The target is dTDP-4-dehydrorhamnose 3,5-epimerase from Alphaproteobacteria.

Target sequence: MPLLDYTLIKKEQLKGCLYDKEVFAELGIEEEFVQDNLSFSEAKGTLRGLHFQAPPLAQAKLIRCSRGCIYDVAVDIRKGSPTYGQWVGYELSAECGDQIYVPIGFAHGFITLEPYTEVAYKCSSNFSPDAEGSIHWNSCGITWPVSGKIVISEKDNVAQKIEDFESPFSYHV

Starting minibinder sequence: DLEMEMVKILQAFLQIALTGDFKSEESSKAYNKFQKFKVNFKKAYKKLRDDGDEAGLEKLMRESKPEFQELVEELLEAYEKEQ

Backbone model:
């Protein structure tokens, strides 16, 4: 069931915490997070993604915006999933304080909606350049909330399209 | 297909949850109620799947569907009141 694991955590559910293992376990998030990262983007309209790490170093992620605002997206890339290639998006901001849990088997990305935006995220496995993978940001039918040019790395801008992508993830019933 | 029916219900919930503010006590309760039911369903589903119990999975989905539908309707009602 593809959507059982993707989780929006409302600020009110956090009980004043940013992360509490028992609070998140009650929400069905029992992942062991081993790495915390901070991403800073000076320009509004900075797009990062869509990223994943392949097994055996696959990553689940817990995403929050610690400064500014982003539109956060996740794409189901599990082969055989009834929702393969479908995406979900949500606006995260420091003001709202909501978080998103992105399960293993989803490609992840965001676009900044304000300058000087910070994204803090936890990962369930450490970064591995050999396991790193990506899909072109504009190949999944995502409606990005932008009206002009984006700021994007060369690496992200030349990523393979989803139609050419052989996913390393398999869907299990 | 029962699995696809369940997927559509979960997608409807997610769509409503991702578009609403849900700042009122009523809407927050509706969201939390759905989430709690989903967490319990996920635990039962995973156990049956890991046991290879196909009939049990079908029964679980069939028995859970009406409650998921009621919870989505409850959330939608709360969302519309906040508009």
């Amino acid at each position: 069931m593809p959507l059982l694991d993707y989780t929006l955590i409302k600020k009110e559910q956090l009980k004043g915490c940013l992360y509490d293992k028992e609070v998140f376990a009650e929400l069905g998030i029992e992942e062991e997070f081993v790495q915390d990262n901070l991403s800073f983007s000076e320009a509004k309209g900075t797009l990062r993604g869509l990223h994943f790490q392949a097994p055996p170093l696959a990553q689940a992620k817990l995403i929050r915006c610690s400064r500014g605002c982003i539109y956060d997206v996740a794409v189901d890339i599990r082969k055989g999933s009834p929702t393969y290639g479908q995406w979900v998006g949500y606006e995260l901001s420091a003001e709202c304080g909501d978080q998103i849990y992105v399960p293993i088997g989803f490609a992840h990305g965001f676009i900044t909606l304000e300058p000087y935006t910070e994204v803090a995220y936890k990962c369930s496995s450490n970064f591995s350049p050999d396991a790193e993978g990506s899909i072109h940001w504009n190949s999944c039918g995502i409606t990005w909330p932008v009206s002009g040019k984006i700021v994007i790395s060369e690496k992200d801008n030349v990523a393979q399209k989803i139609e050419d992508f052989e996913s390393p993830f398999s869907y299990h019933v | 297909d029962l699995e696809m029916e369940m997927v559509k219900i979960l997608q409807a919930f997610l769509q409503i949850a991702l578009t609403g503010d849900f700042k009122s006590e009523e809407s927050s309760k509706a969201y939390n109620k759905f989430q709690k039911f989903k967490v319990n369903f996920k635990k039962a589903y995973k156990k049956l799947r890991d046991d290879g119990d196909e009939a049990g999975l079908e029964k679980l989905m069939r028995e859970s569907k009406p409650e998921f539908q009621e919870l989505v309707e409850e959330l939608l009602e709360a969302y519309e009141k906040e508009q």

All structures and binding outcomes described here are computed predictions, not measurements.

## Trial 1: positions 49 and 57

Changing the binder's Arg49 to Asn and Leu57 to Pro ranks lower than the starting design, which remains the parent. Arg49 lies against target Val173 and hydrogen-bonds to its backbone, whereas the shorter Asn makes no stable contact. Position 57 has no lasting target contact either way, but proline may disturb helix 3.

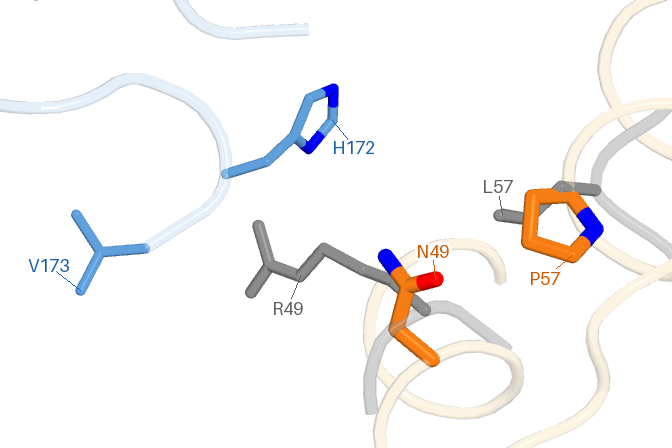
Arg49 to Asn and Leu57 to Pro, with old side chains in gray, new ones in orange, and target His172 and Val173 in blue. In every panel, a dashed line is a polar contact in that particular model; the text counts only contacts that most of the models share.

## Trial 2: positions 31 and 38

With Tyr31 to Trp and Lys38 to Trp, computed binding goes down sharply. The original helix 2 residues hydrogen-bond to the target backbone at Leu8 and Tyr6, respectively. The variant cannot be placed reliably, so crowding by the large rings is only a possibility.

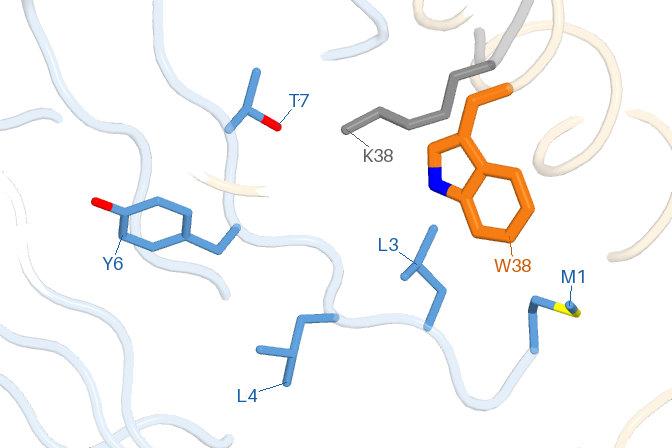
Lys38 to Trp, near target Leu4, Tyr6 and Thr7.

## Trial 3: positions 3 and 11

Glu3 to Met with Gln11 to Val is expected to hurt. These helix 1 positions still touch target Met1 and Leu3, but the nonpolar replacements give up hydrogen bonds to target Tyr171 and Gln86. The valine's new contact with target Thr83 apparently does not compensate.

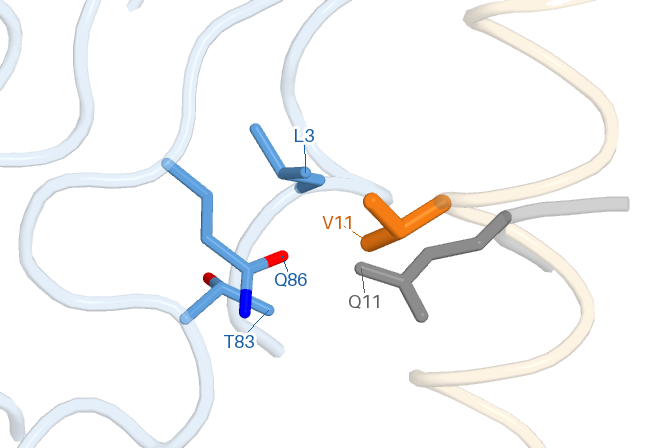
Gln11 to Val, with target Leu3, Thr83 and Gln86.

## Trial 4: positions 35, 38 and 46

Gln35 to Glu, Lys38 to Arg and Lys46 to Tyr, all on helix 2, are together predicted to boost binding and enter the parent. Tyr46 rests against target Leu4 and Asp5 and hydrogen-bonds to the latter, where lysine had no stable partner. Arg38 bonds to the target backbone at Leu4 instead of Tyr6. Binder positions 32 and 35 both lose hydrogen bonds to target Gln13. The added tyrosine contacts may outweigh that loss, although no substitution is tested alone.

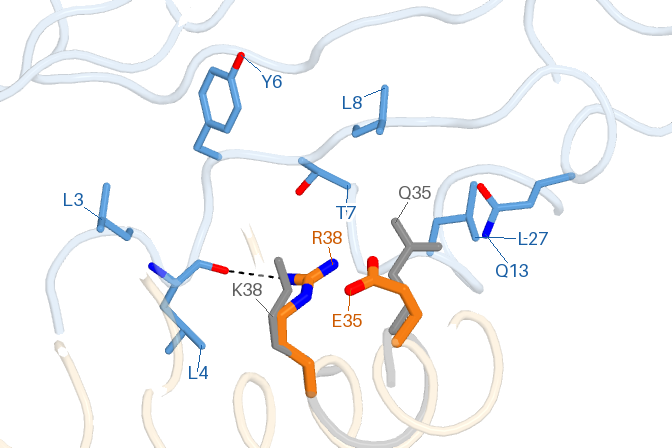
Lys38 to Arg and Gln35 to Glu, with target Leu4, Tyr6, Thr7 and Gln13.

## Trial 5: positions 38 and 61

Arg38 to Leu with Met61 to Tyr ranks far below the new parent and yields no trustworthy binding geometry. A leucine side chain cannot reproduce arginine's hydrogen bond to the backbone of target Leu4. On helix 3, a rigid tyrosine may also fit poorly where flexible Met61 meets target Met1.

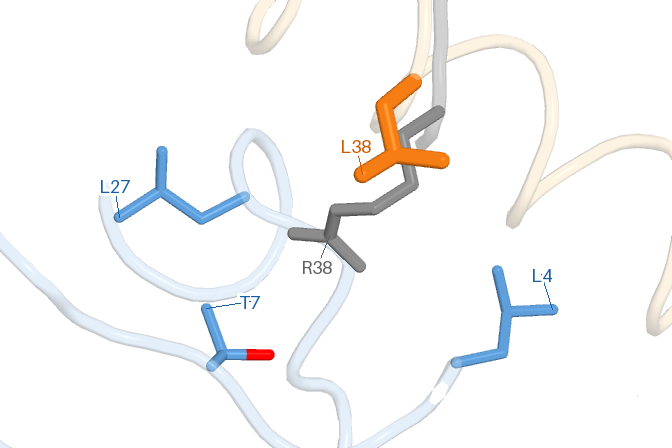
Arg38 to Leu, beside target Leu4, Thr7 and Leu27.

## Trial 6: positions 10 and 38

Leu10 to Ser and Arg38 to Lys are predicted to diminish binding greatly. Leu10 on helix 1 contacts target Met1 and Leu4, while serine keeps only Leu4. Lys38 still hydrogen-bonds to the target backbone, now at both Leu4 and Tyr6, so reduced hydrophobic packing at position 10 seems the likelier cause.

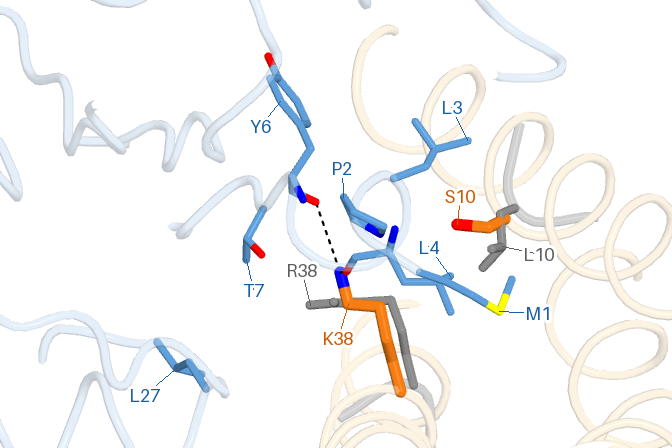
Arg38 to Lys and Leu10 to Ser, with target Met1, Leu4 and Tyr6.

## Trial 7: positions 7, 31 and 49

Combining Val7 to Asn, Tyr31 to Trp and Arg49 to Asn sends computed binding far down. All three actually gain target partners: Asn7 adds Thr83, Trp31 adds Leu8 and Gln13, and Asn49 bonds to the His172 backbone. These contacts do not explain the drop. Packing lost elsewhere, including binder Leu18 against target Leu8 and binder Tyr46 against target Leu4, may contribute.

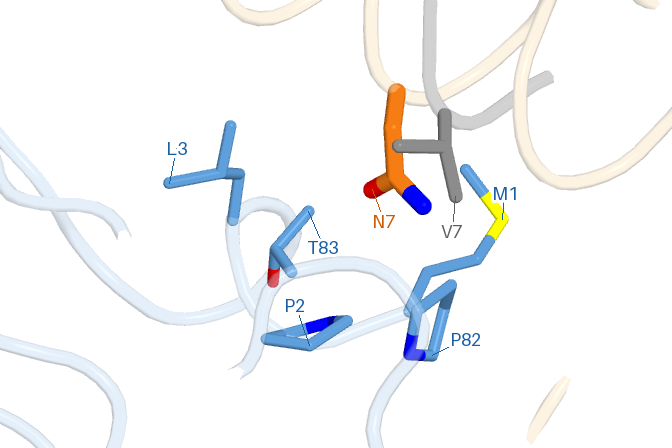
Val7 to Asn, near target Pro2, Pro82 and Thr83.

## Trial 8: positions 45 and 57

Tyr45 to Glu plus Leu57 to Gln is expected to hurt badly, and the modelled complex is too uncertain to interpret. In the parent, Tyr45 on helix 2 covers target Met1 and Leu4 and bonds to the Met1 backbone, while Leu57 only grazes target Val173. A charged glutamate probably suits this nonpolar patch poorly.

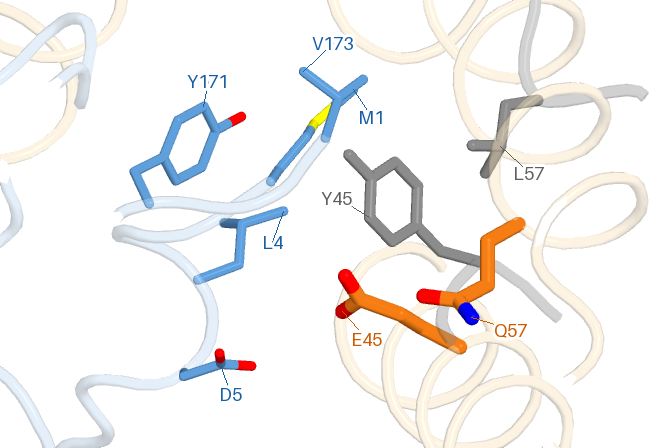
Tyr45 to Glu and Leu57 to Gln, with target Met1, Leu4 and Val173.

## Trial 9: positions 21 and 45

The variant carrying Asp21 to Trp and Tyr45 to Ile ranks much lower, again without a dependable placement. Asp21, in a binder loop, merely brushes target Lys10 in the parent. Isoleucine keeps position 45 hydrophobic, so tyrosine's reach or hydroxyl may matter, though the bulky loop substitution could also be responsible.

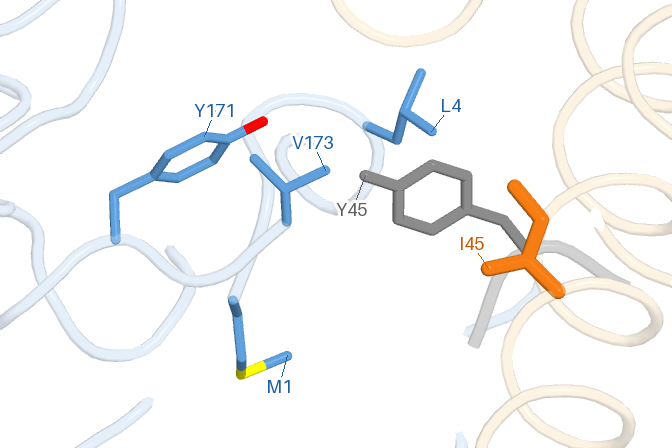
Tyr45 to Ile, among target Met1, Leu4, Tyr171 and Val173.

## Trial 10: positions 14 and 39

After Leu14 to Met and Val39 to Tyr, computed binding goes down steeply. Met14 retains leucine's contacts with target Leu3 and Tyr6. Tyr39 gains a hydrogen bond to target Glu30 but loses valine's packing against target Leu27. Helix 1 also loses contacts with target Met1 and Pro2, suggesting that the binder shifts to accommodate the new side chains.

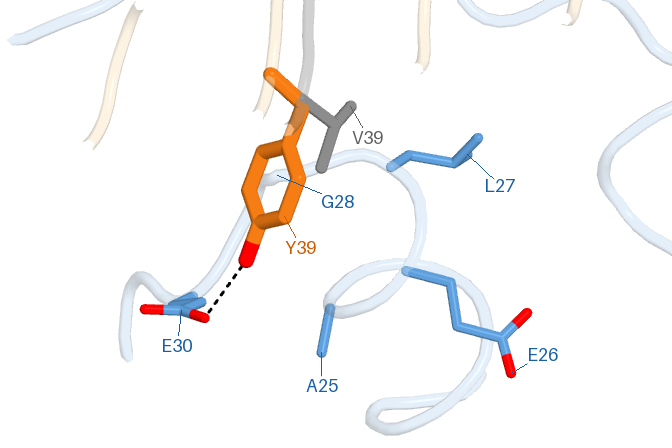
Val39 to Tyr, beside target Leu27, Gly28 and Glu30.

## Trial 11: positions 7, 21 and 31

Val7 to Ser, Asp21 to Tyr and Tyr31 to Leu are together predicted to diminish binding severely. No credible bound arrangement emerges, leaving the cause open. Serine offers less nonpolar surface than valine to target Pro2, and leucine removes the aromatic ring that lies against target Lys10.

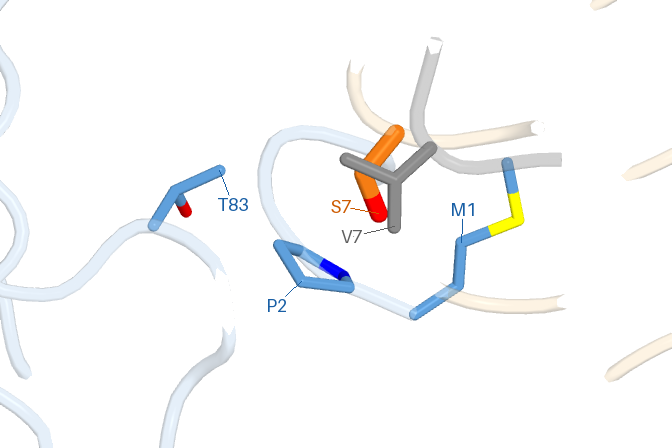
Val7 to Ser, with target Met1, Pro2 and Thr83.

## Trial 12: positions 7 and 28

Val7 to Ile with Ser28 to Leu ranks higher than the parent from trial 4, and both are carried forward. Isoleucine keeps valine's branched shape and its contact with target Pro2, while also reaching target Pro82. On helix 2, Leu28 settles against target Glu12, where serine had no lasting contact. Both plausibly help by burying more surface. Binder Asn32 also recovers its hydrogen bond to target Gln13.

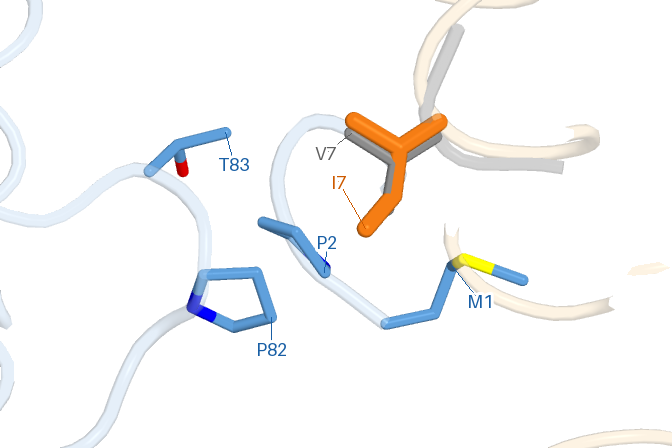
Val7 to Ile, near target Pro2 and Pro82.

## Trial 13: positions 7, 10 and 48

Ile7 to Leu, Leu10 to Ser and Leu48 to Phe are jointly expected to hurt considerably. Leu7 adds contacts with target Met1 and Thr83, and position 48 stays off the interface. Ser10, however, hardly reaches target Met1 and Leu4. As in trial 6, this suggests a need for nonpolar bulk at position 10.

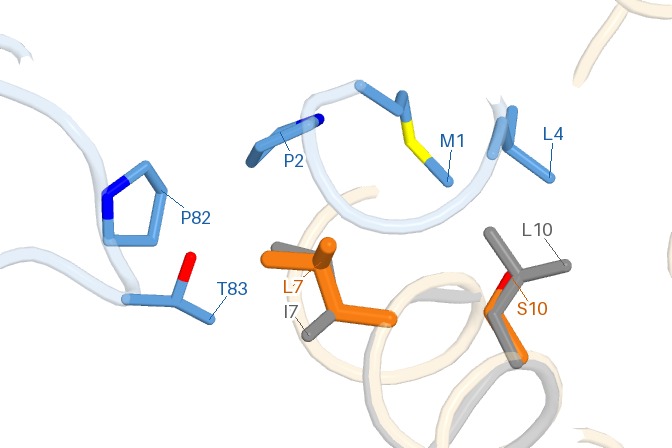
Ile7 to Leu and Leu10 to Ser, with target Met1, Pro2, Leu4 and Pro82.

## Trial 14: positions 10 and 31

With Leu10 to Met and Tyr31 to Phe, computed binding goes up, and the pair joins the parent. Met10 keeps target Met1 and trades target Leu4 for Leu3, perhaps because its flexible chain fits this loop better. Phe31 stays against target Leu8 and Lys10 but gives up tyrosine's contact with target Gln13 and its bond to the Leu8 backbone. The hydroxyl therefore appears dispensable here, though either substitution could supply the gain.

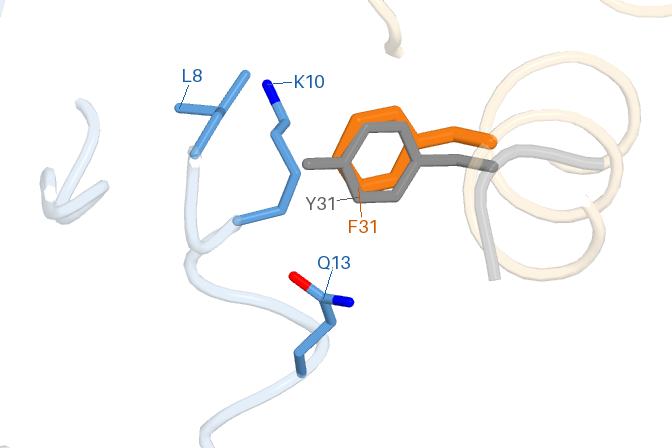
Tyr31 to Phe, beside target Leu8, Lys10 and Gln13.

## Trial 15: positions 14 and 35

Leu14 to Asp paired with Glu35 to Gln ranks far lower. Leu14 sits against target Leu3 and Tyr6, whereas aspartate only skims Leu3. Gln35 replaces glutamate's marginal contacts with hydrogen bonds to the target's Gln13 and Leu8 backbone. These probably cannot offset a charge placed in a hydrophobic patch.

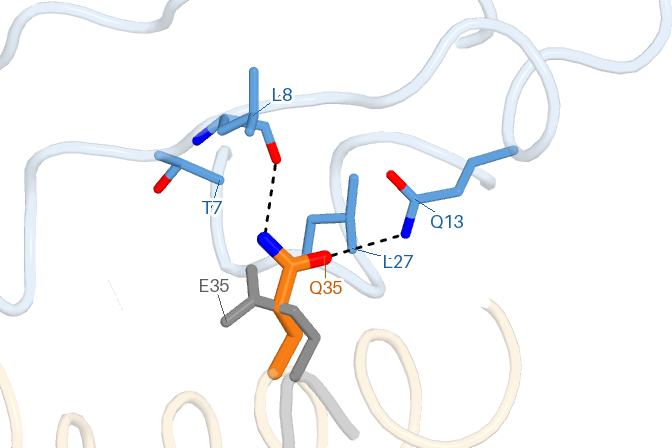
Glu35 to Gln, with target Thr7, Leu8 and Gln13.

## Trial 16: positions 39 and 46

Val39 to His and Tyr46 to Lys are predicted to diminish binding substantially. His39 keeps valine's target partners, Leu27 and Gly28, and adds both target Glu26 and a backbone hydrogen bond. Lys46 loses tyrosine's packing and hydrogen bond with target Asp5, despite its complementary charge. This fits the role inferred for Tyr46 in trial 4, although histidine may carry its own cost.

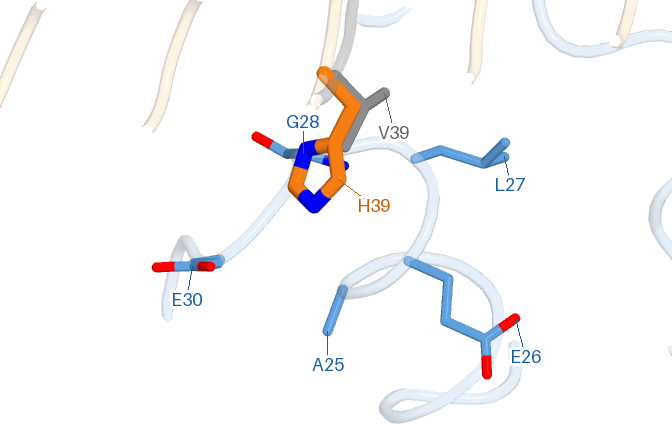
Val39 to His, near target Glu26, Leu27 and Gly28.

## The resulting design

The best design comes from trial 14 and ranks far higher than the start. It carries Val7 to Ile, Leu10 to Met, Ser28 to Leu, Tyr31 to Phe, Gln35 to Glu, Lys38 to Arg and Lys46 to Tyr.

Final sequence: DLEMEMIKIMQAFLQIALTGDFKSEESLKAFNKFEKFRVNFKKAYYKLRDDGDEAGLEKLMRESKPEFQELVEELLEAYEKEQ

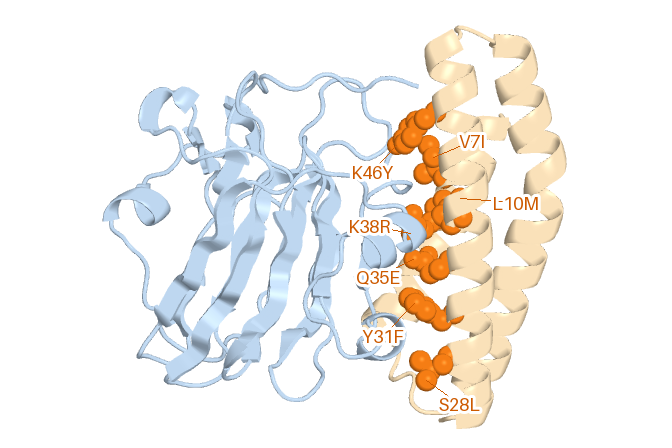
The final complex, with the target in pale blue, the binder in pale orange and side chains that differ from the start as orange spheres.

## What the predictions favor

The predictions favor hydrophobic coverage of the target's N-terminal stretch, from Met1 to Leu8. Binder helix 1 supplies Met6, Ile7, Met10, Leu14 and Leu18, and helix 2 adds the rings of Phe31, Phe41 and Tyr45. Nearby, the binder's compact Val39 meets target Leu27, and its Leu28 meets target Glu12.

Around this core, the favored design keeps polar links from binder to target: Glu3 to the side chain of Tyr171, Gln11 with Gln86, Arg38 with the Leu4 backbone, and both Lys42 and Tyr46 with Asp5, the lysine through a salt bridge.

Every trial combines substitutions, so preferences at single positions remain inferences. With that limit, the predictions argue against small polar or charged residues at binder positions 7, 10 and 14, tryptophan at 31, nonpolar residues at 38, rings at 39, and replacing either tyrosine at 45 or 46. They favor preserving the hydrophobic core over trading it for extra hydrogen bonds.